The binder covers a patch of competence damage-inducible protein A from Entomoplasmatales that has two kinds of chemistry. One part is a helix rich in lysine and arginine. The other is a group of leucines on a second helix and nearby strands, with charged residues alongside. All structures and binding outcomes here are computed, and no experiment backs them.

Target sequence: MVDTGNSTERGLCKILYFLIDCGEQMKILATEVLTILHEQNLKISACESFTGGMFSNKLTNIPGSSKVFVGSFISYSETMKKNIVKVSKRVIKKYGVISQECAEEMVLKTQKLLKSHLTISFTGNAGPTSLENKNVGTAYISILFLGRLESFKFEMKTEDRYKFKIGAVNFAFKEILNLIKK

Starting binder, a 74-residue minibinder: MRRLLDSNDRFAVYVERDPDDGERYFIVRDKETKEEVYQSPAKMRFLVRQAAETGIVELERLIFAVHIPEAELQ

Computed backbone of the complex, before any changes:
Amino acid sequence: MVDTGNSTERGLCKILYFLIDCGEQMKILATEVLTILHEQNLKISACESFTGGMFSNKLTNIPGSSKVFVGSFISYSETMKKNIVKVSKRVIKKYGVISQECAEEMVLKTQKLLKSHLTISFTGNAGPTSLENKNVGTAYISILFLGRLESFKFEMKTEDRYKFKIGAVNFAFKEILNLIKK
Amino acid sequence: MRRLLDSNDRFAVYVERDPDDGERYFIVRDKETKEEVYQSPAKMRFLVRQAAETGIVELERLIFAVHIPEAELQ
Repeated sequence: MVDTGNSTERGLCKILYFLIDCGEQMKILATEVLTILHEQNLKISACESFTGGMFSNKLTNIPGSSKVFVGSFISYSETMKKNIVKVSKRVIKKYGVISQECAEEMVLKTQKLLKSHLTISFTGNAGPTSLENKNVGTAYISILFLGRLESFKFEMKTEDRYKFKIGAVNFAFKEILNLIKK
Repeated sequence: MRRLLDSNDRFAVYVERDPDDGERYFIVRDKETKEEVYQSPAKMRFLVRQAAETGIVELERLIFAVHIPEAELQ
């Protein structure tokens, strides 16, 4: 075995393996989440931002998801967060949209509006690093499930926006599963 | 104008209405450091309900015992 090493080719292979591995894992995790929630007659909703609907998309790719998934907001702009989701303007002013406090507001408000039993939120900065000099590669994720509120800081050092989004969504399915299997 | 809801030896909790939109928010003031933590009614309601048996509110790294009337959480 001779490693002739092309750094561009190895970089492409590494990215491809990451995406394939996450894609297969997410199908398994999403299927299990939907199965458990369906058996308990529970509903799930989401409030997404930087993920652009990717969480909801991965969930709805599973047949039968409509029995469990209520819907989601894609609250991409600050205006969407304030005026539609009704995240506290004072919380946004004090802590910003890329914060644990905002992610928690997003699930509290979304669950009330959509009347789901499990709600997840995503807010963060996928990059690039040019104009925003903080929070790049950082996401705050909150899960509200039957009165239990769990919040997470997800970080990934990458220059690839898609990789960051996939990583965050895959992390979210793992944490949802951890929460609902108890 | 903020209104005091309750306090203890270390913390005071106020409620205030934003003059621009009338939205209520809570202010938790550390009397020693003079730092303030702002919370929405939705989050404060969640915290109070979670702490119903103990009356202890955990807010990030702040732990305090106060009473917040239910009418203020609406």

At the start, the binder's D18, D21, E23, Y25 and Y38 face the target's S88, K89, R90, K94 and Y95. The binder's S40 hydrogen-bonds to the target's E105, while its A42, K43 and F46 lie over the patch around the target's L108 and L149. Each mutant is made from, and compared with, the best design so far, called the working design.

## Mutant 1

If G55A is made, does predicted binding suffer?

Result: Yes, it suffers. The binder's G55 sits in a loop with no lasting hold on the target, yet the mutant cannot be placed with confidence. Glycine allows backbone angles that alanine disfavors, so the loop's shape may be at stake.

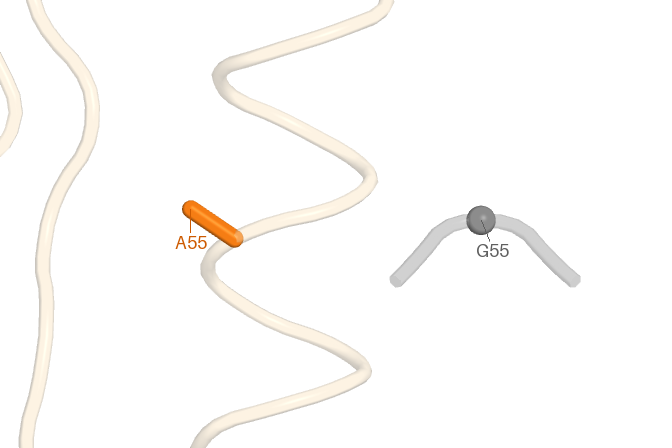
G55A, laid onto the earlier design's pose, has no target residue near enough to draw; close-ups show old side chains in gray, new ones in orange and target residues in blue. Each close-up shows one of several predicted models, with close polar atoms joined by dashes; the text follows the consensus of the predictions, so the two can differ.

## Mutant 2

Is the mutant with D21W, Y25D and A42W predicted to improve on the working design?

Result: No, it is a step backward, with no reliable pose. In the working design, D21 forms a salt bridge with the target's K89, Y25 lies against and hydrogen-bonds to the target's R90, and A42 touches the target's L108. Losing a charge, losing a ring or adding bulk could each be responsible.

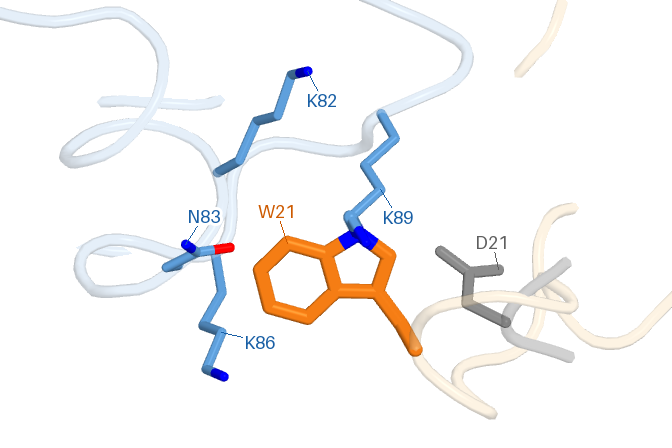
D21W with the target's K82, N83, K86 and K89.

## Mutant 3

How would you rate Y25W with E35D for predicted binding?

Result: Harmful, most likely, and the pose becomes uncertain. The binder's E35 has no regular target partner, which makes Y25 the likelier suspect, though it is not tested alone. Tryptophan is still aromatic, but its larger ring may fit poorly beside the target's R90.

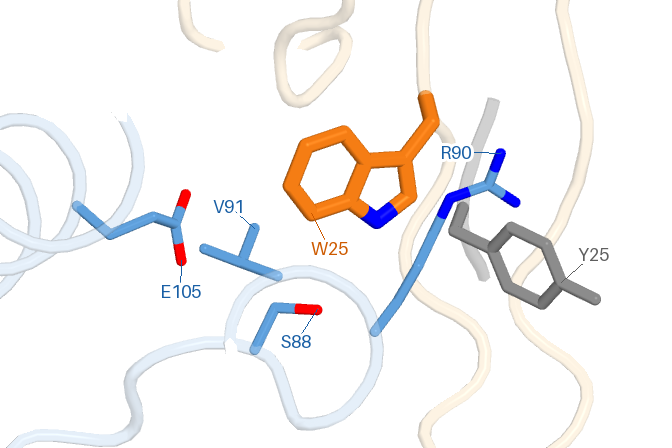
Y25W with the target's S88, R90, V91 and E105.

## Mutant 4

Do E23S, Y25T and Y38Q push predicted affinity up or down?

Result: Down, and no dependable complex emerges. The binder's E23 normally touches the target's S88 and bonds to the backbone of K89, while its two tyrosines both rest against the target's R90. Y38 also reaches the target's K94 and Y95. Smaller polar side chains probably cannot supply the broad surfaces those rings offer to arginine and lysine.

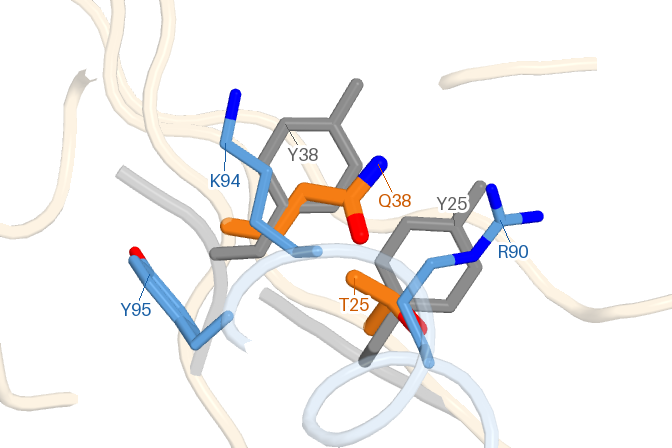
Y38Q and Y25T, laid onto the earlier design's pose, with the target's R90, K94 and Y95.

## Mutant 5

Would D18E, D21R and E36K weaken modelled binding?

Result: Yes, and the binder's placement becomes unclear. Its D18 and D21 pair with the target's R90 and K89, while E36 has no stable contact. D18E keeps the charge but lengthens its reach, and the other two replacements turn acids into bases, which plausibly suits this positive surface poorly.

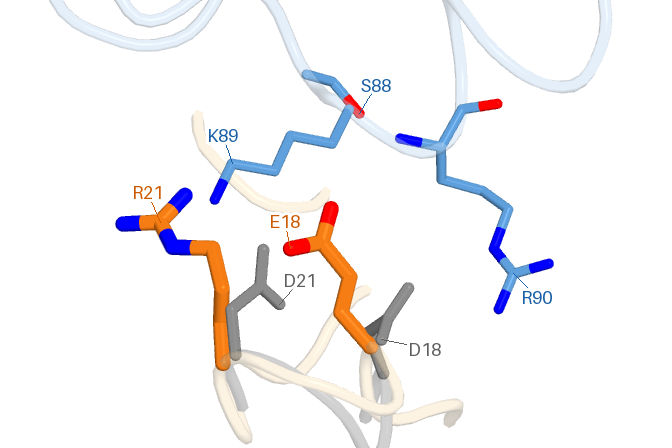
D18E and D21R, laid onto the earlier design's pose, with the target's S88, K89 and R90.

## Mutant 6

Is Q39L expected to improve on the working design?

Result: No, it is a setback, with no trustworthy pose. The binder's Q39 lies on a strand between two contact residues, Y38 and S40, but has no consistent target partner itself. The contacts do not explain the loss.

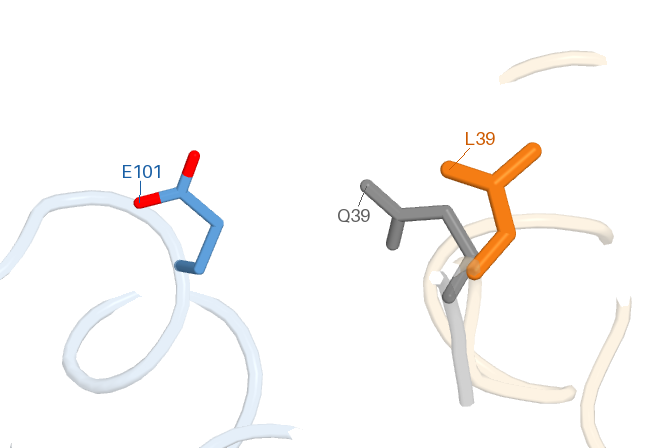
Q39L, laid onto the earlier design's pose, with the target's E101.

## Mutant 7

How do R24K, E60G, L62G and A71E rate for predicted binding?

Result: Beneficial, most likely, and this becomes the working design. None of these binder positions, one on a strand and three in loops, holds the target before or after. However, the binder's E23, next to position 24, gains hydrogen bonds to the target's S88 and the backbone of R90. The benefit seems indirect and cannot be assigned to one replacement.

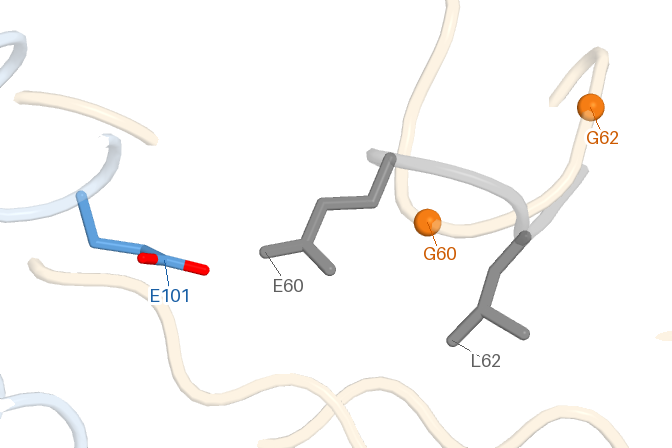
E60G and L62G with the target's E101.

## Mutant 8

Which way do D9E, A52K and E53G move predicted affinity?

Result: Up, so all three are carried forward. They lie in binder loops, and neither the old nor the new side chains keep in touch with the target. An effect on the binder's own shape is possible, but the contacts offer no explanation.

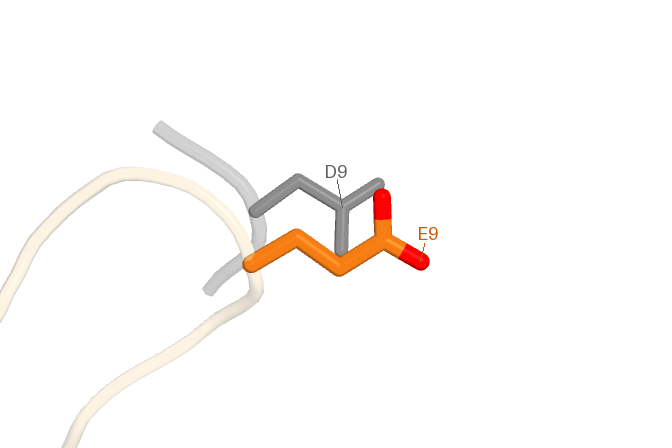
D9E, with no target residue near enough to draw.

## Mutant 9

If A65R and V66A are made, does predicted binding suffer?

Result: No, it improves, and both join the working design. These neighbors on a binder strand make no lasting target contact in either form. The new arginine finds no regular acidic partner on the target, and the source of the gain is unclear.

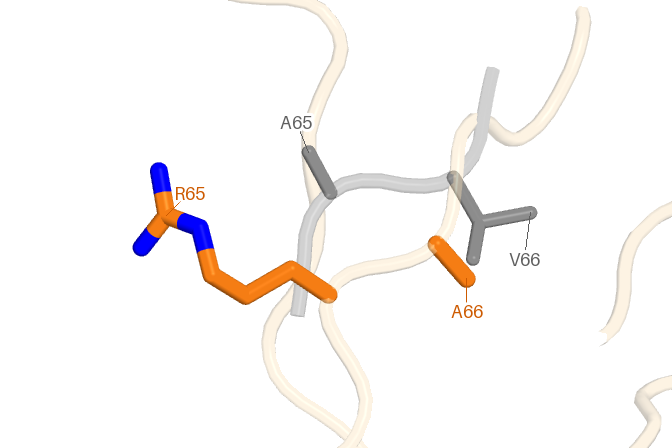
A65R and V66A, with no target residue near enough to draw.

## Mutant 10

Is the mutant with E23L and Y25F predicted to beat the working design?

Result: No, the two are roughly equal, and the working design stays. Leucine gives up the contacts E23 makes with the target's S88, K89 and R90. Phenylalanine loses the tyrosine's hydrogen bond but still lies against R90, and the binder's E36 gains a backbone hydrogen bond to the target's K94. A six-membered ring at position 25 may matter more than its hydroxyl, although the new bond could be masking a loss.

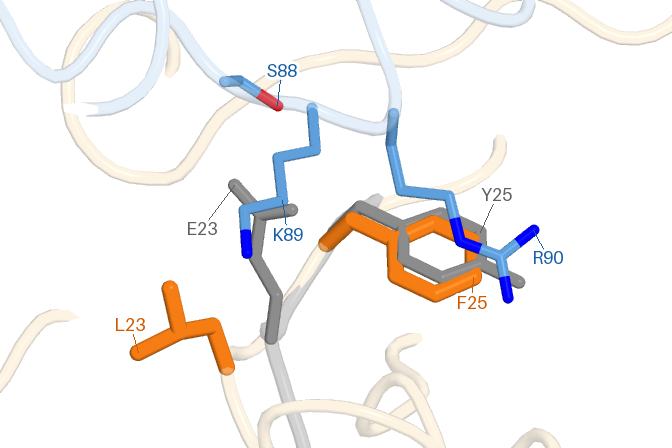
E23L and Y25F with the target's S88, K89 and R90.

## Mutant 11

How would you rate D18E, D21E, E23F and Y38W for modelled binding?

Result: Very harmful, most likely, leaving no credible pose. Both salt-bridging acids of the binder grow longer, E23 loses its polar tip, and a larger ring replaces the tyrosine beside the target's R90, K94 and Y95. Keeping the charges at 18 and 21 and an aromatic at 38 is not enough in this combination, perhaps because fit matters too.

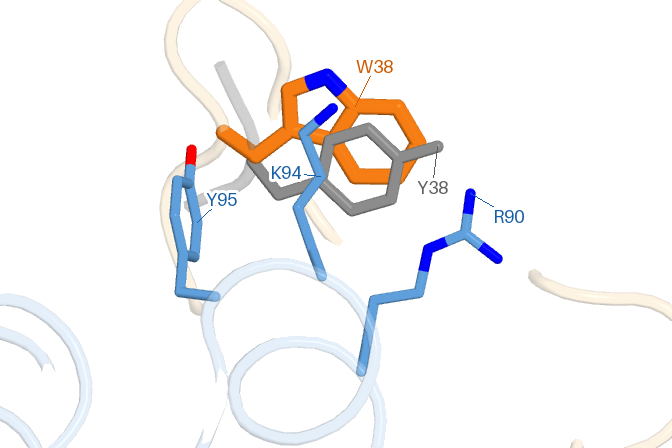
Y38W with the target's R90, K94 and Y95.

## Mutant 12

Do D18V, D21K, V37A and F46Q raise or lower predicted affinity?

Result: They lower it sharply, and the pose is unresolved. The binder loses the acids that pair with the target's R90 and K89, while V37 only grazes the target's Y95. Its F46 normally covers the target's L108, L144, G147 and L149, a greasy patch that polar glutamine should suit poorly. Both parts of the interface change, so the blame cannot be divided.

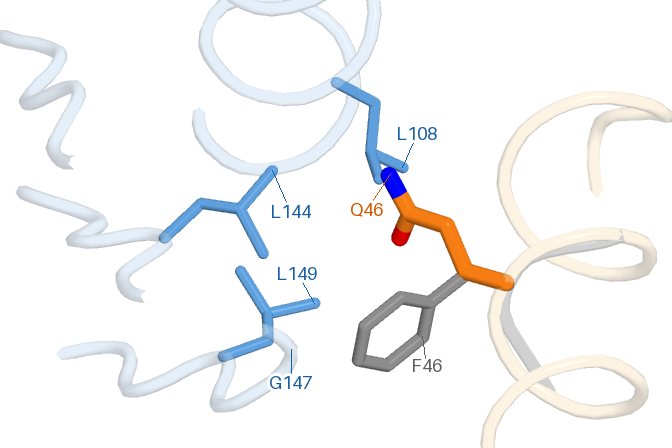
F46Q, laid onto the earlier design's pose, with the target's L108, L144, G147 and L149.

## Mutant 13

Would D20T, D21S and E23R hurt predicted binding?

Result: Yes, badly, and the model cannot settle on a placement. The binder's D20 only brushes the target's K93, but D21 and E23 engage the target's S88 to R90 directly. Removing three acids and adding an arginine probably turns attraction toward repulsion at this basic helix.

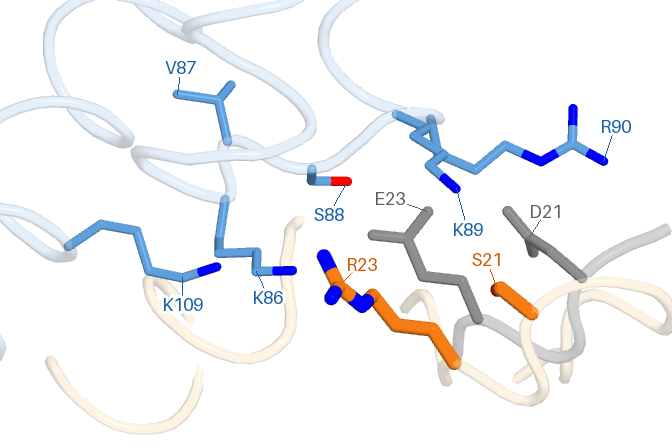
E23R and D21S, laid onto the earlier design's pose, with the target's K86, V87, S88, K89, R90 and K109.

## Mutant 14

Are E36W, Y38Q, S40E and K43Y together predicted to be an improvement?

Result: No, they are a large step backward, with no convincing pose. The binder's E36 makes only slight contact, but Y38 loses the ring that rests on the target's R90. S40E puts an acid where serine bonds to the target's E105, inviting repulsion. K43Y removes a lysine whose tip pairs with the target's E104 and whose stem touches L108 and L149. Any of these could contribute.

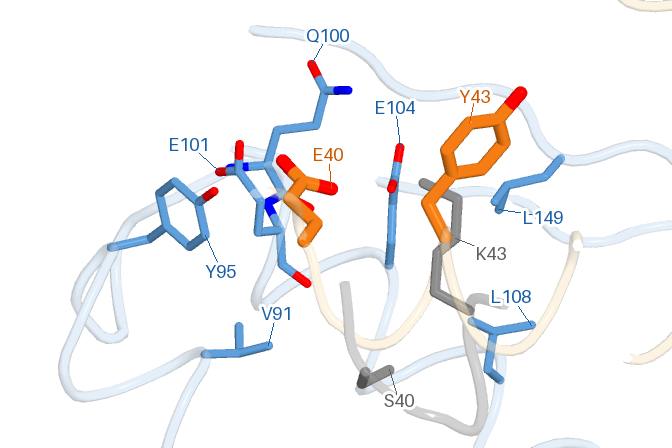
K43Y and S40E, laid onto the earlier design's pose, with the target's V91, Y95, Q100, E101, E104, L108 and L149.

## Mutant 15

How do D18E, E23M, S40G and F46Y rate for expected binding?

Result: Strongly harmful, most likely, and the pose is again in doubt. The binder's partner for the target's R90 lengthens, and positions 23 and 40 lose their hydrogen-bonding side chains. F46Y brings a hydroxyl to the target's leucine patch, where burying it may be costly. None is isolated as the cause.

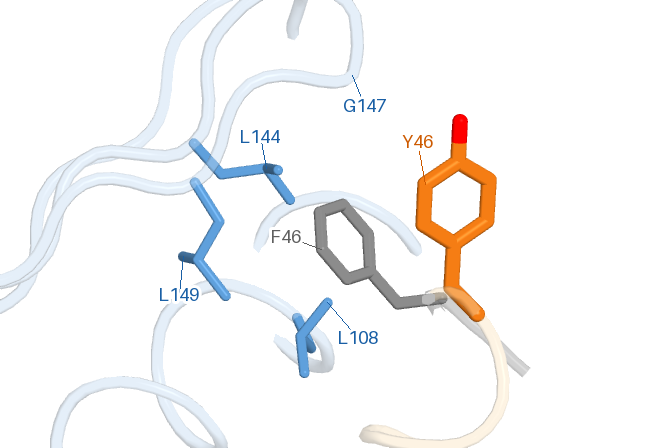
F46Y, laid onto the earlier design's pose, with the target's L108, L144, G147 and L149.

## Mutant 16

Does P41L push predicted affinity up or down?

Result: Up, and it enters the working design. Neither proline nor leucine here holds the target, and the binder's Y38 even stops resting against the target's Y95, so the contacts do not account for the gain. Position 41 belongs to the helix carrying K43 and F46, and freeing it from proline's rigid ring may help that helix settle.

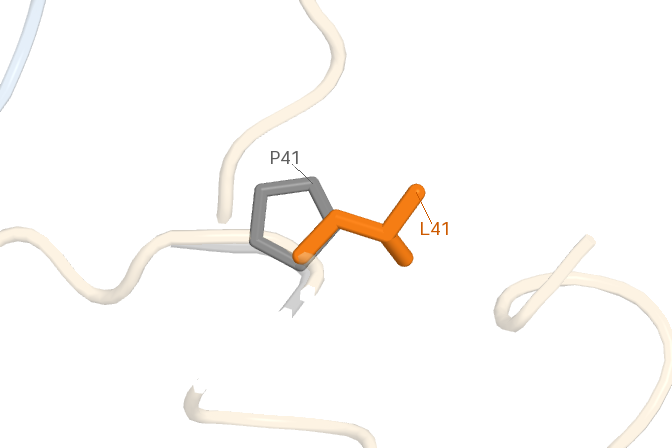
P41L, with no target residue near enough to draw.

## Mutant 17

If E23P, Y25Q, R45F and F46W are made, does predicted binding suffer?

Result: Yes, severely, and no firm pose remains. R45F removes a positive charge close to the target's K112, which might seem helpful. But proline is awkward in a strand and lacks E23's polar tip, glutamine replaces the ring against the target's R90, and tryptophan may crowd the leucine patch. Any benefit of R45F is hidden.

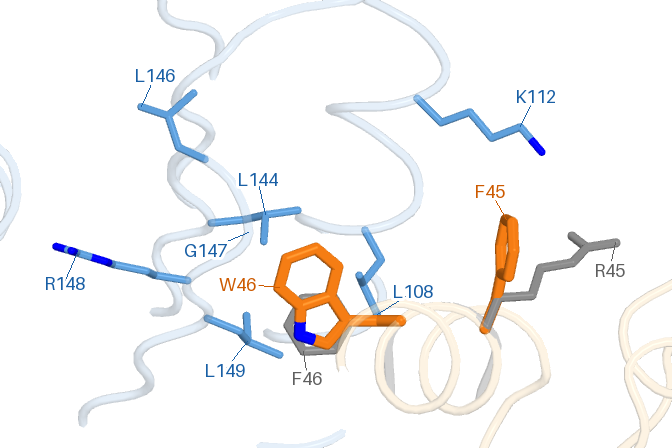
F46W and R45F, laid onto the earlier design's pose, with the target's L108, K112, L144, L146, G147, R148 and L149.

## What the target wants

The best design is mutant 16, predicted to bind far better than the start and with a confidently modelled interface. It carries D9E, R24K, P41L, A52K, E53G, E60G, L62G, A65R, V66A and A71E.

Final sequence: MRRLLDSNERFAVYVERDPDDGEKYFIVRDKETKEEVYQSLAKMRFLVRQAKGTGIVELGRGIFRAHIPEEELQ

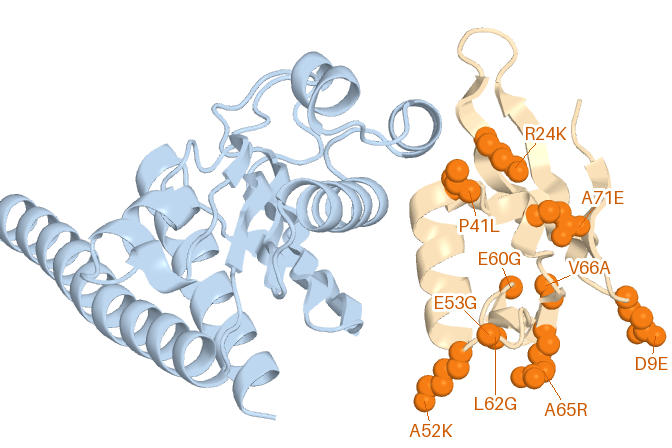
The final complex, with the target in pale blue, the binder in pale orange and side chains that differ from the start as orange spheres.

At the target's basic helix, the predictions favor acids and medium-sized aromatic rings. The target's R90 is central, meeting the binder's D18, Y25 and Y38. The binder's E23 bonds to the target's S88 and nearby backbone, although E23L with Y25F is tolerated. D21 is retained, but its salt bridge to K89 is not among the final contacts.

Across the rest of the site, they favor a small hydroxyl at binder position 40 for the target's E105, lysine at 43 for E104 and the neighboring leucines, and phenylalanine at 46 for L108, L144, G147 and L149. In the final design the binder's Q50 also bonds to the backbone of the target's G147, while R45 remains near the like-charged K112.

The predictions argue against making the binder more positive opposite the target's K89 and R90, and against enlarging the rings at 25, 38 and 46 or swapping them for polar side chains, though all of this evidence comes from combined replacements. Every predicted gain keeps the contact residues and changes positions with no lasting target contact. Such positions still need care, since G55A and Q39L each lower predicted binding on their own.